Side-chain replacements in a minibinder against an AMMECR1 domain-containing protein

The starting design is a 63-residue, three-helix minibinder that sits against an AMMECR1 domain-containing protein from a Gemmatimonadota bacterium, mainly through its third helix. All structures and binding outcomes here are computed, and none has been checked by experiment.

Target sequence: MSLTSERGEPLGSDLRSVLLNTARASIGCGVESGSALGVSTEEYEIELRQVRASFVTLRLEETLRGCMGTSHPVRALVEDVAHNAYSAAFLDPRFSPLTADELPRLAIHISVLSPLERLSCPSEADLLALVRPGLDGLLLREGSRRGTLLPSVWETLAEPHVFLRELKVKAGFRGDYWSENIEVFRYTTESFS

Starting design: DYEEALELLYQFYRYVKRKNKLTPNVEKRIKKWLREIEKPGDGNAEELEEIREQIQSIFDFPI

The two are predicted to dock like this:
Amino acid sequence: MSLTSERGEPLGSDLRSVLLNTARASIGCGVESGSALGVSTEEYEIELRQVRASFVTLRLEETLRGCMGTSHPVRALVEDVAHNAYSAAFLDPRFSPLTADELPRLAIHISVLSPLERLSCPSEADLLALVRPGLDGLLLREGSRRGTLLPSVWETLAEPHVFLRELKVKAGFRGDYWSENIEVFRYTTESFS
Amino acid sequence: DYEEALELLYQFYRYVKRKNKLTPNVEKRIKKWLREIEKPGDGNAEELEEIREQIQSIFDFPI
């Protein structure tokens, strides 16, 4: 039935290659015509048509050159990758838009997020008991306040209380804030290049 | 909408300033986004959502 986004099953190497090629093609379209690649999702395998969140990281000679995406699924995965690759190359304010001579030297990394799993966390202690350091990305939301930290942030914020404090501050809360109305979601990432 | 885009932009601005990551390039982009959000006119809904998505993307990923 399902290979399924519900479990976050790894993509096979063929599907990963399709996503990497799509990302590069989209950046190529941006250089050539100023727009991302238009994606006809029906031309792709079912797994790539699932609505999934992703982000794309670009490097030149091992140095960060752009990174864009979101943690909220809004488009079919292949379409999202094309969009995020374009955005990382041309819209990341940390960098000038990518130039044609940079494109052949570009290393592309794609990260695909698992579906968000809502956690039952009446208290912060409940969240601390559930979180898996080194594995979980977390998203907090309450009203219009929202923030997320990727799984990779554990590399620099390894202590769970420190991680959660930073997540709260990023979402616009005080570092010691908690409310029963906070919604908590967790996810993992699958990254490849 | 207009209010959601503005609120997100100010949340992003305050966060990057607090983290000492408000570089001239980031500040220039914030000012550009602000001008685009405040632009008068009836054809802005699609543009506002695109701007909101750009801000959210930058906010969610490493700065």
């Amino acid at each position: 039935m399902s290979l399924t986004s519900e479990r976050g099953e790894p993509l096979g190497s063929d599907l990963r290659s399709v996503l990497l090629n799509t990302a590069r093609a989209s950046i190529g379209c941006g250089v050539e015509s100023g727009s991302a690649l238009g994606v006809s999702t029906e031309e792709y395998e079912i797994e790539l048509r699932q609505v999934r969140a992703s982000f794309v990281t670009l490097r030149l000679e091992e140095t960060l050159r752009g990174c864009m995406g979101t943690s909220h699924p809004v488009r079919a995965l292949v379409e999202d990758v094309a969009h995020n690759a374009y955005s990382a190359a041309f819209l990341d304010p940390r960098f000038s838009p990518l130039t044609a001579d940079e494109l052949p030297r570009l290393a592309i990394h794609i990260s695909v997020l698992s579906p968000l799993e809502r956690l039952s966390c009446p208290s912060e202690a409940d969240l601390l008991a559930l979180v898996r350091p080194g594995l979980d990305g977390l998203l907090l939301r309450e009203g219009s306040r929202r923030g997320t930290l990727l799984p990779s942030v554990w590399e620099t914020l390894a202590e769970p209380h420190v991680f959660l404090r930073e997540l709260k501050v990023k979402a616009g809360f005080r570092g010691d804030y908690w409310s029963e109305n906070i919604e908590v979601f967790r996810y993992t990432t699958e990254s490849f290049s | 909408d207009y209010e959601e885009a503005l609120e997100l932009l100010y949340q992003f601005y305050r966060y990057v300033k607090r983290k000492n990551k408000l570089t001239p390039n980031v500040e220039k982009r914030i000012k550009k986004w602000l001008r685009e959000i405040e632009k008068p006119g009836d054809g802005n809904a699609e543009e506002l959502e695109e701007i909101r998505e750009q801000i959210q993307s930058i906010f969610d990923f490493p700065i």

On binder helix 3, Ser57 and Ile58 lie against target Met68, and Phe61 rests among target Phe55, Gly69, Thr70 and Leu150. Binder Glu53 and Asp60 form salt bridges with target Arg75 and Arg146, respectively. From helix 1, Tyr15 and Lys19 reach target Glu166, while Arg29 on helix 2 meets target Pro93. Each candidate is built from the baseline, the best design so far, and all replacements are in the binder.

1. Introducing phenylalanine in place of Tyr15 and leucine in place of Phe61 lowers predicted affinity. Phe15 still lies against target Lys170 but lacks the hydroxyl that bonded to target Glu166. Leu61 keeps target Phe55 and gains Cys67, while losing Gly69, Thr70 and Leu150. Either replacement could be responsible, and neither is kept.

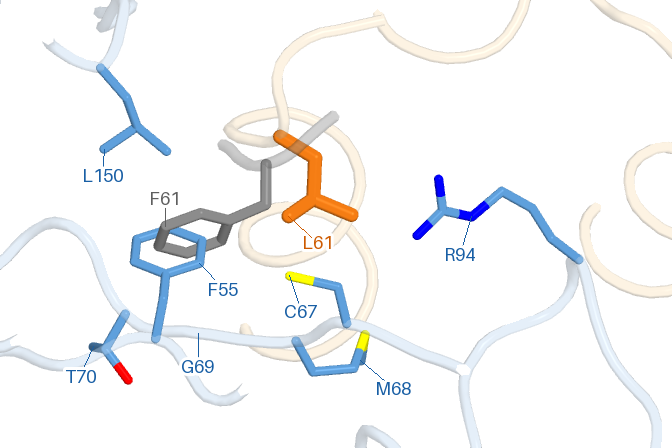
Leucine (orange) in place of Phe61 (gray), with target residues including Phe55, Cys67 and Leu150 in blue. These views use one predicted model apiece and draw its polar contacts as dashes; the description keeps to bonds found in a majority of the models.

2. With glutamine in place of Tyr15 and threonine in place of Ser57, the binder is expected to grip far more loosely than the baseline. No reliable bound arrangement emerges. Ser57 bonds to the backbone of target Gly69, where a branched side chain may be crowded, but losing the tyrosine could matter as much.

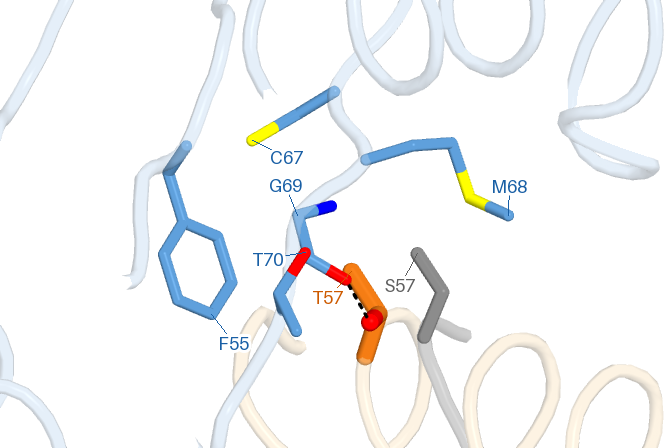
Threonine in place of Ser57, beside target Met68, Gly69 and Thr70.

3. There is reason to expect that valine in place of Tyr15 and glutamate in place of Ile58 make binding much weaker. The candidate cannot be placed on the target with confidence. Ile58 adjoins target Met68, Asp92 and Pro93, so a glutamate there might be repelled by the aspartate. Valine also cannot reproduce the tyrosine's hydrogen bond.

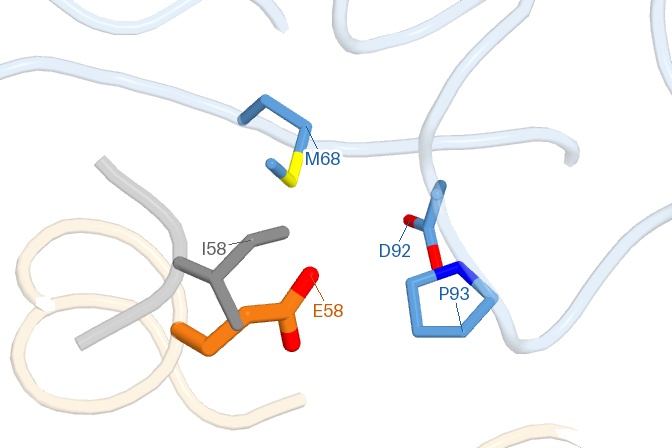
Glutamate in place of Ile58, with target Met68, Asp92 and Pro93.

4. The candidate with aspartate in place of Glu4 and serine in place of Ile58 is predicted to be a stronger binder than the baseline, and replaces it. Position 4, on helix 1, has no lasting target contact in either form. Ser58 keeps target Pro93 but leaves Met68 and Asp92, and binder Arg29 gains target Leu91. A small polar residue may sit more comfortably beside this loop, although the contacts do not clearly explain the gain.

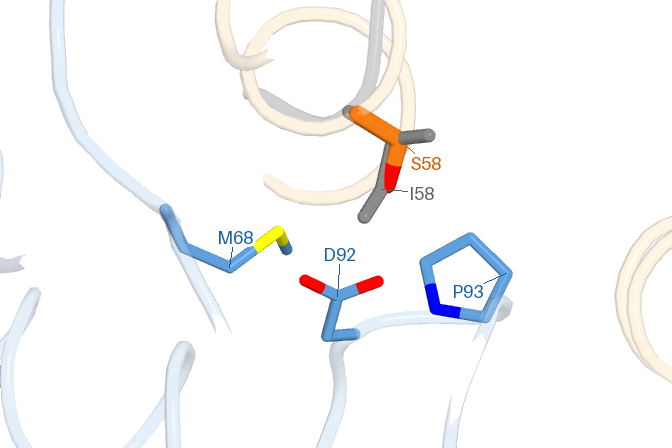
Serine in place of Ile58, with target Met68, Asp92 and Pro93.

5. Isoleucine in place of Lys19 and methionine in place of Phe59, versus the baseline: predicted binding is about the same. Ile19 gives up the salt bridge to target Glu166. Met59 loses the ring's packing against target Lys170 but preserves the backbone hydrogen bond. Binder Asp60 also loses its salt bridge, while new bonds from binder Gln11 to the target backbone may compensate. The baseline stands.

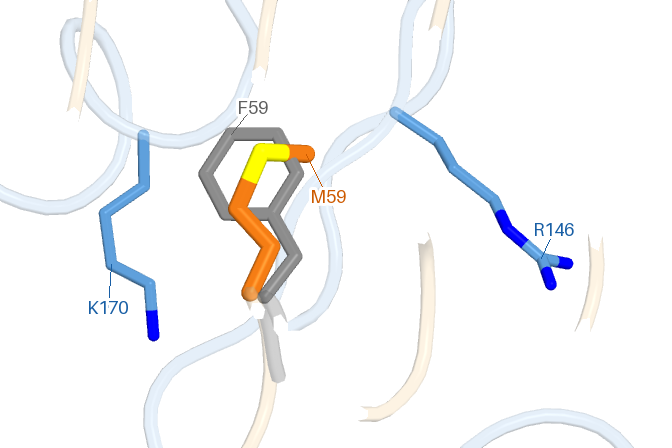
Methionine in place of Phe59, near target Arg146 and Lys170.

6. Introducing leucine in place of Gln11 and glutamate in place of Asp60 sharply lowers predicted affinity. Gln11, on helix 1, only grazes the target, whereas Leu11 meets target Gly172. Glu60 keeps target Thr148 but loses the hydrogen bond to Ser71 and the salt bridge to Arg146. Its extra methylene may carry the charge out of position, though the leucine's share is unknown.

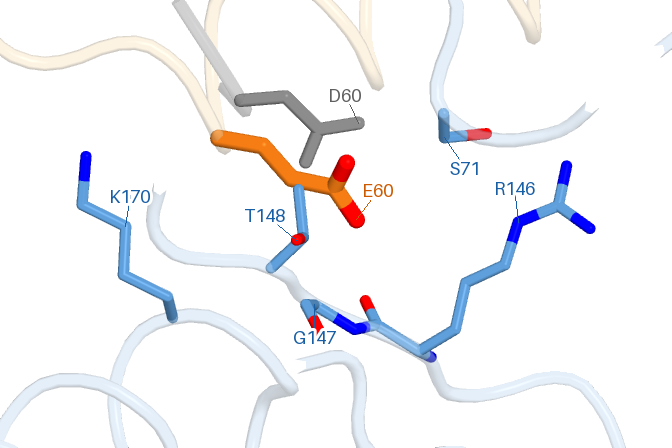
Glutamate in place of Asp60, among target Ser71, Arg146 and Thr148.

7. Once lysine is in place of Tyr15 and histidine in place of Phe59, the modelled grip is far looser than the baseline's. The complex has no dependable geometry. Both original rings lie against target Lys170, so a positive charge and a more polar ring may be poor neighbours for that lysine.

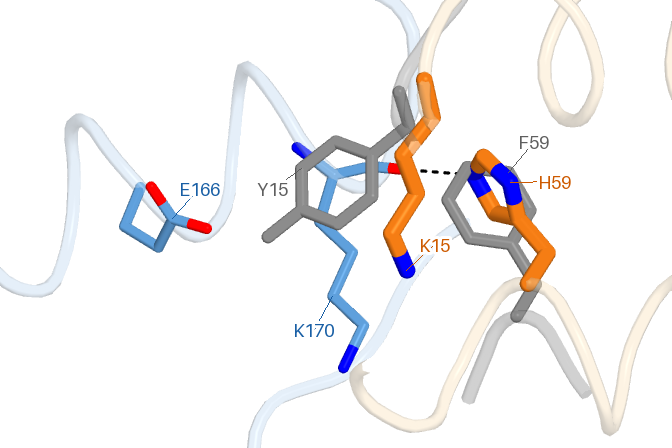
Lysine in place of Tyr15 and histidine in place of Phe59, with target Glu166 and Lys170.

8. Serine in place of Val26 and leucine in place of Ser57 can be expected to make binding much weaker. The binder's position becomes uncertain. Serine offers less nonpolar surface where helix 2 meets target Pro93, and leucine adds bulk while removing the hydroxyl that bonds to target Gly69. Both are plausible causes.

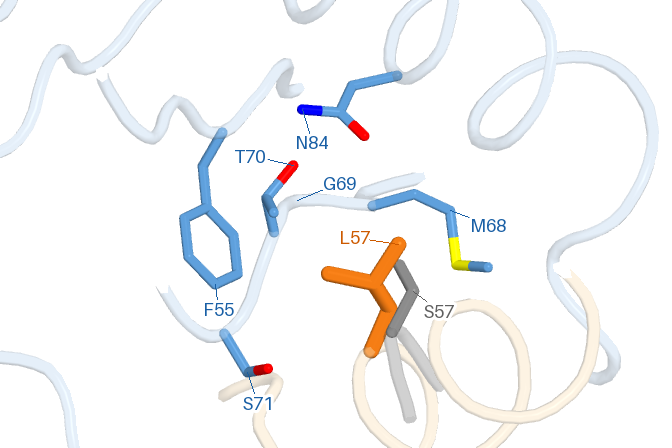
Leucine in place of Ser57, near target Met68, Gly69 and Ser71.

9. Built from the baseline with asparagine in place of Tyr15 and arginine in place of Gln54, this candidate is computed to be the weaker binder. Arg54, on helix 3, rests against target Leu91 as the glutamine did, although binder Arg29 loses its own packing there. Asn15 hardly reaches target Lys170, suggesting that it is too short to stand in for the ring.

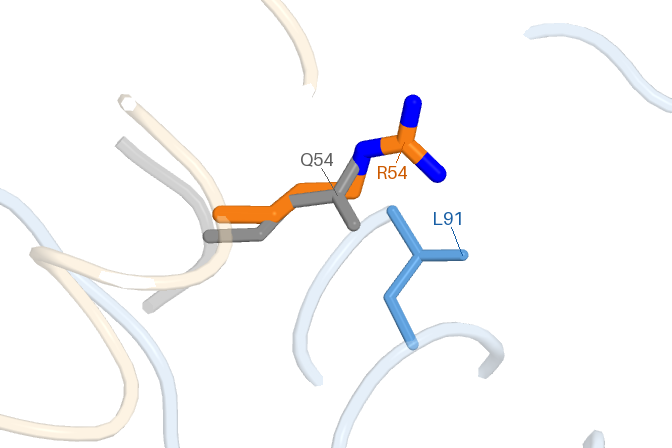
Arginine in place of Gln54, beside target Leu91.

10. Valine in place of Lys19 and isoleucine in place of Pro62, versus the baseline: the candidate is predicted to bind more tightly, and both replacements are carried forward. Val19 forfeits the salt bridge to target Glu166. In the binder's tail, however, Ile62 settles against target Arg94, which proline only brushed, and its backbone bonds to target Lys170, as that of binder Asp60 now does. Removing proline's constraint may let the tail fit more closely.

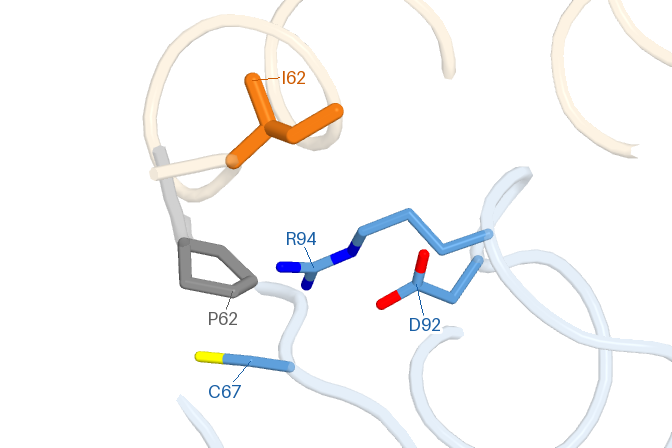
Isoleucine in place of Pro62, with target Cys67, Asp92 and Arg94.

11. Introducing valine in place of both Asn25 and Arg29 lowers predicted affinity. These helix 2 residues donate hydrogen bonds to the backbone of target Arg94 and Leu91, respectively. The valines touch the same loop but cannot make those bonds, and binder Trp33 loses target Pro93. Nonpolar contact alone appears insufficient along this stretch of backbone.

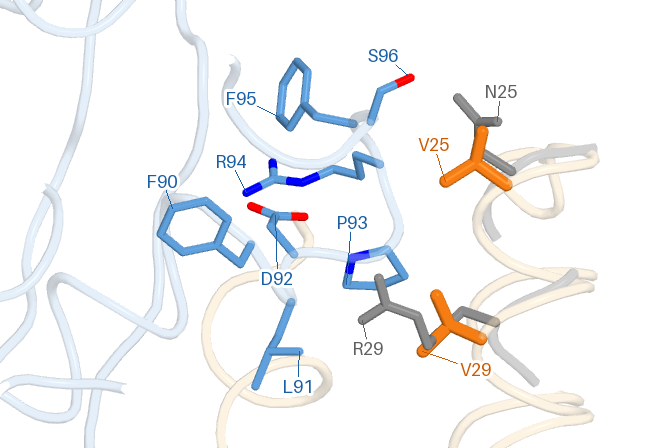
Valine in place of both Asn25 and Arg29, along target Leu91, Pro93 and Arg94.

12. With asparagine in place of Glu53 and glutamate in place of Asp60, the binder is expected to hold the target far more loosely than the baseline does. Neutral Asn53 loses target Arg75. Glu60 retains target Ser71, Thr148 and Lys170 but no longer pairs with Arg146. Losing these charge pairs together probably accounts for the decline.

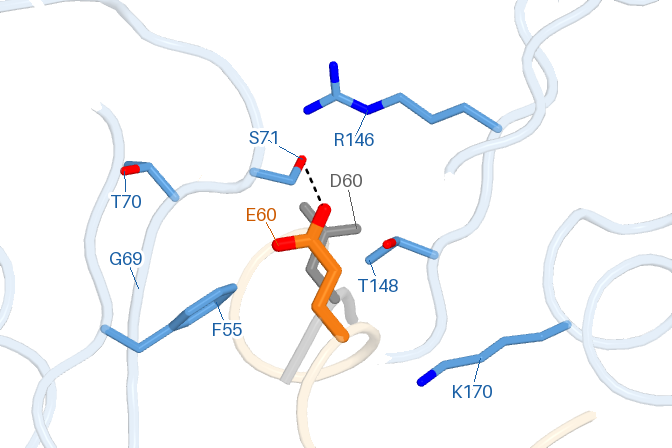
Glutamate in place of Asp60, with target Ser71, Arg146, Thr148 and Lys170.

13. There is reason to expect that asparagine in place of Asp60 and lysine in place of Phe61 make binding much weaker. Asn60 bonds to the backbone of target Gly69 but gives up Ser71 and Arg146. Lys61 keeps only target Phe55 and Cys67, and binder Gln56 and Ile62 lose packing as well. Removing an acid near an arginine while putting a charge on a largely nonpolar patch is a likely explanation.

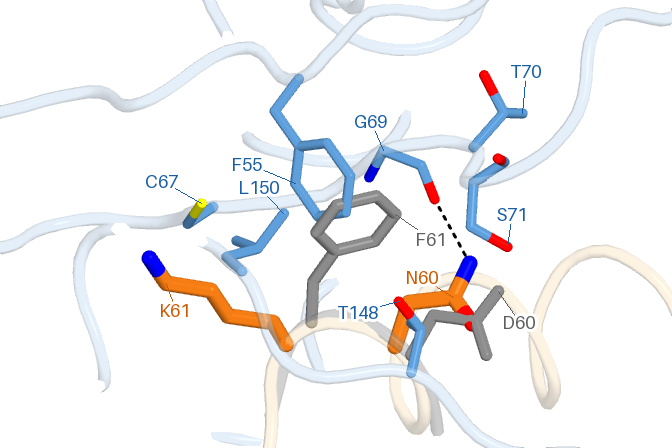
Asparagine in place of Asp60 and lysine in place of Phe61, near target Phe55, Cys67 and Ser71.

14. The candidate carrying asparagine in place of Asp60 and arginine in place of Ile62 is predicted to be a much weaker binder than the baseline. It finds no trustworthy placement. Asparagine cannot form the salt bridge to target Arg146, and Arg62 would bring a like charge toward target Arg94, so electrostatics may be the cause.

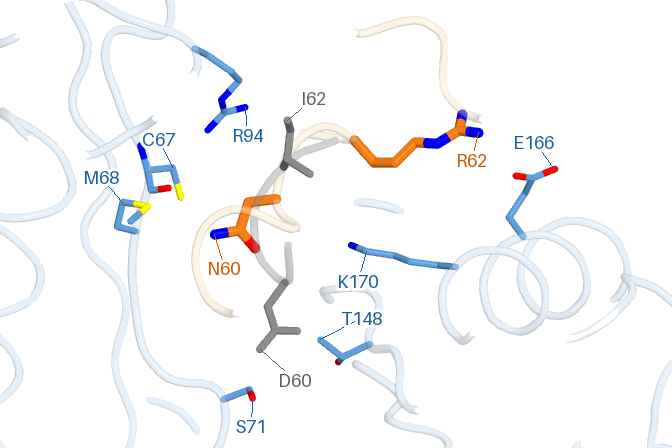
Asparagine in place of Asp60 and arginine in place of Ile62, overlaid on the baseline's pose near target Ser71, Arg94 and Lys170.

15. Tyrosine in place of Phe59 and serine in place of Phe61, versus the baseline: modelled binding is tighter, and this candidate becomes the baseline. Tyr59 keeps the existing contacts with target Lys170 and adds a hydrogen bond to its backbone. Ser61 trades the ring's broad packing for a bond to the backbone of target Cys67. The new polar contacts seem to outweigh the lost packing, though neither replacement can be credited alone.

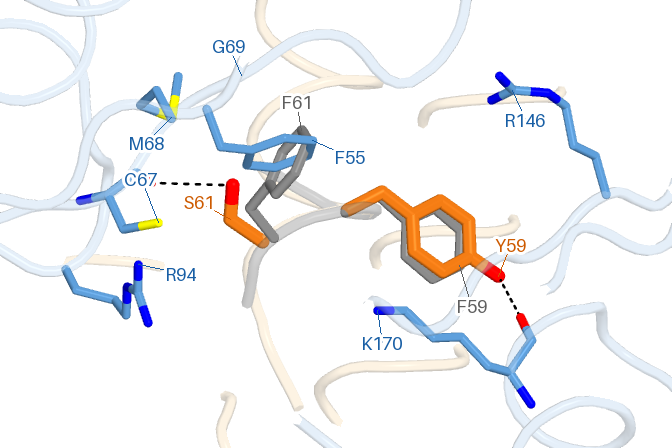
Tyrosine in place of Phe59 and serine in place of Phe61, with target Phe55, Cys67 and Lys170.

16. Introducing alanine in place of Gln56 and leucine in place of Tyr59 leaves predicted affinity about level. Ala56 loses the hydrogen bond and nearly all contact with target Arg146. Leu59 still lies against target Lys170, without the hydroxyl's bond. New contacts from binder Asp4 and Glu7 to target Ser144 and Arg145 may offset these losses. Neither replacement is kept.

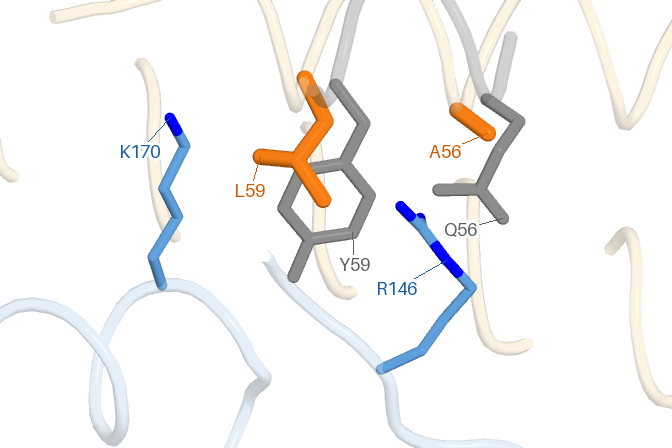
Alanine in place of Gln56 and leucine in place of Tyr59, beside target Arg146 and Lys170.

17. Once lysine is in place of Val19 and histidine in place of Ser58, the predicted grip is far looser than the baseline's. Lys19 restores the salt bridge to target Glu166, and His58 reaches target Met68 and the Leu91 backbone. The binder shifts, however, and its Gln11, Val26 and Gln54 lose contacts. Since earlier baselines accommodate Lys19, the bulk of histidine is the likelier cause.

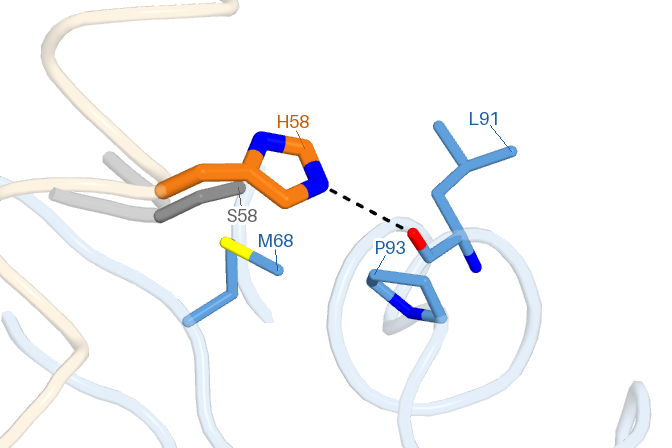
Histidine in place of Ser58, with target Met68, Leu91 and Pro93.

The best design overall is candidate 15, which has a confidently modelled interface and is predicted to bind far better than the start. It carries the replacements Asp4, Val19, Ser58, Tyr59, Ser61 and Ile62.

Final design: DYEDALELLYQFYRYVKRVNKLTPNVEKRIKKWLREIEKPGDGNAEELEEIREQIQSSYDSII

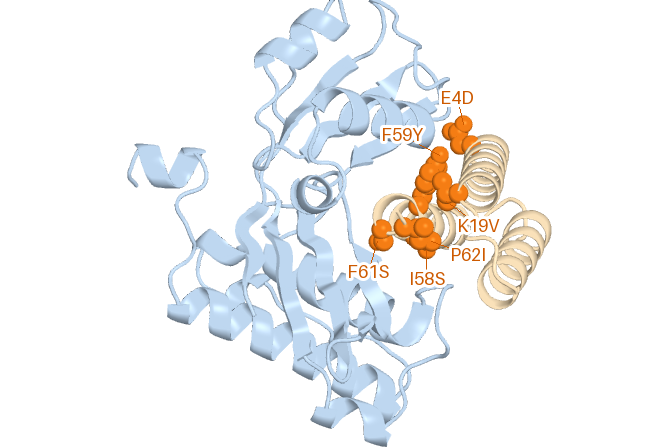
The final complex, with the target in pale blue, the binder in pale orange and side chains that differ from the start as orange spheres.

The predictions favor an interface carried by helix 3 and the tail, although paired replacements make each positional preference an inference. Acids suit binder positions 53 and 60, opposite target Arg75 and Arg146. Aspartate is preferred at 60, where every candidate with glutamate or asparagine fares far worse. Small polar side chains suit 57 and 58, and serine also serves at 61, where it bonds to the target backbone. Position 59 takes tyrosine against target Lys170 and tolerates sizeable nonpolar residues, while isoleucine at 62 meets target Arg94.

On the other helices, the predictions favor binder Tyr15 against target Lys170, and valine at 26 with hydrogen-bond donors at 25 and 29 along the target loop around Pro93. The salt bridge from binder position 19 appears dispensable. They argue against replacing Tyr15, adding bulk at 57, placing an acid or a ring at 58, and putting positive charge at 61 or 62.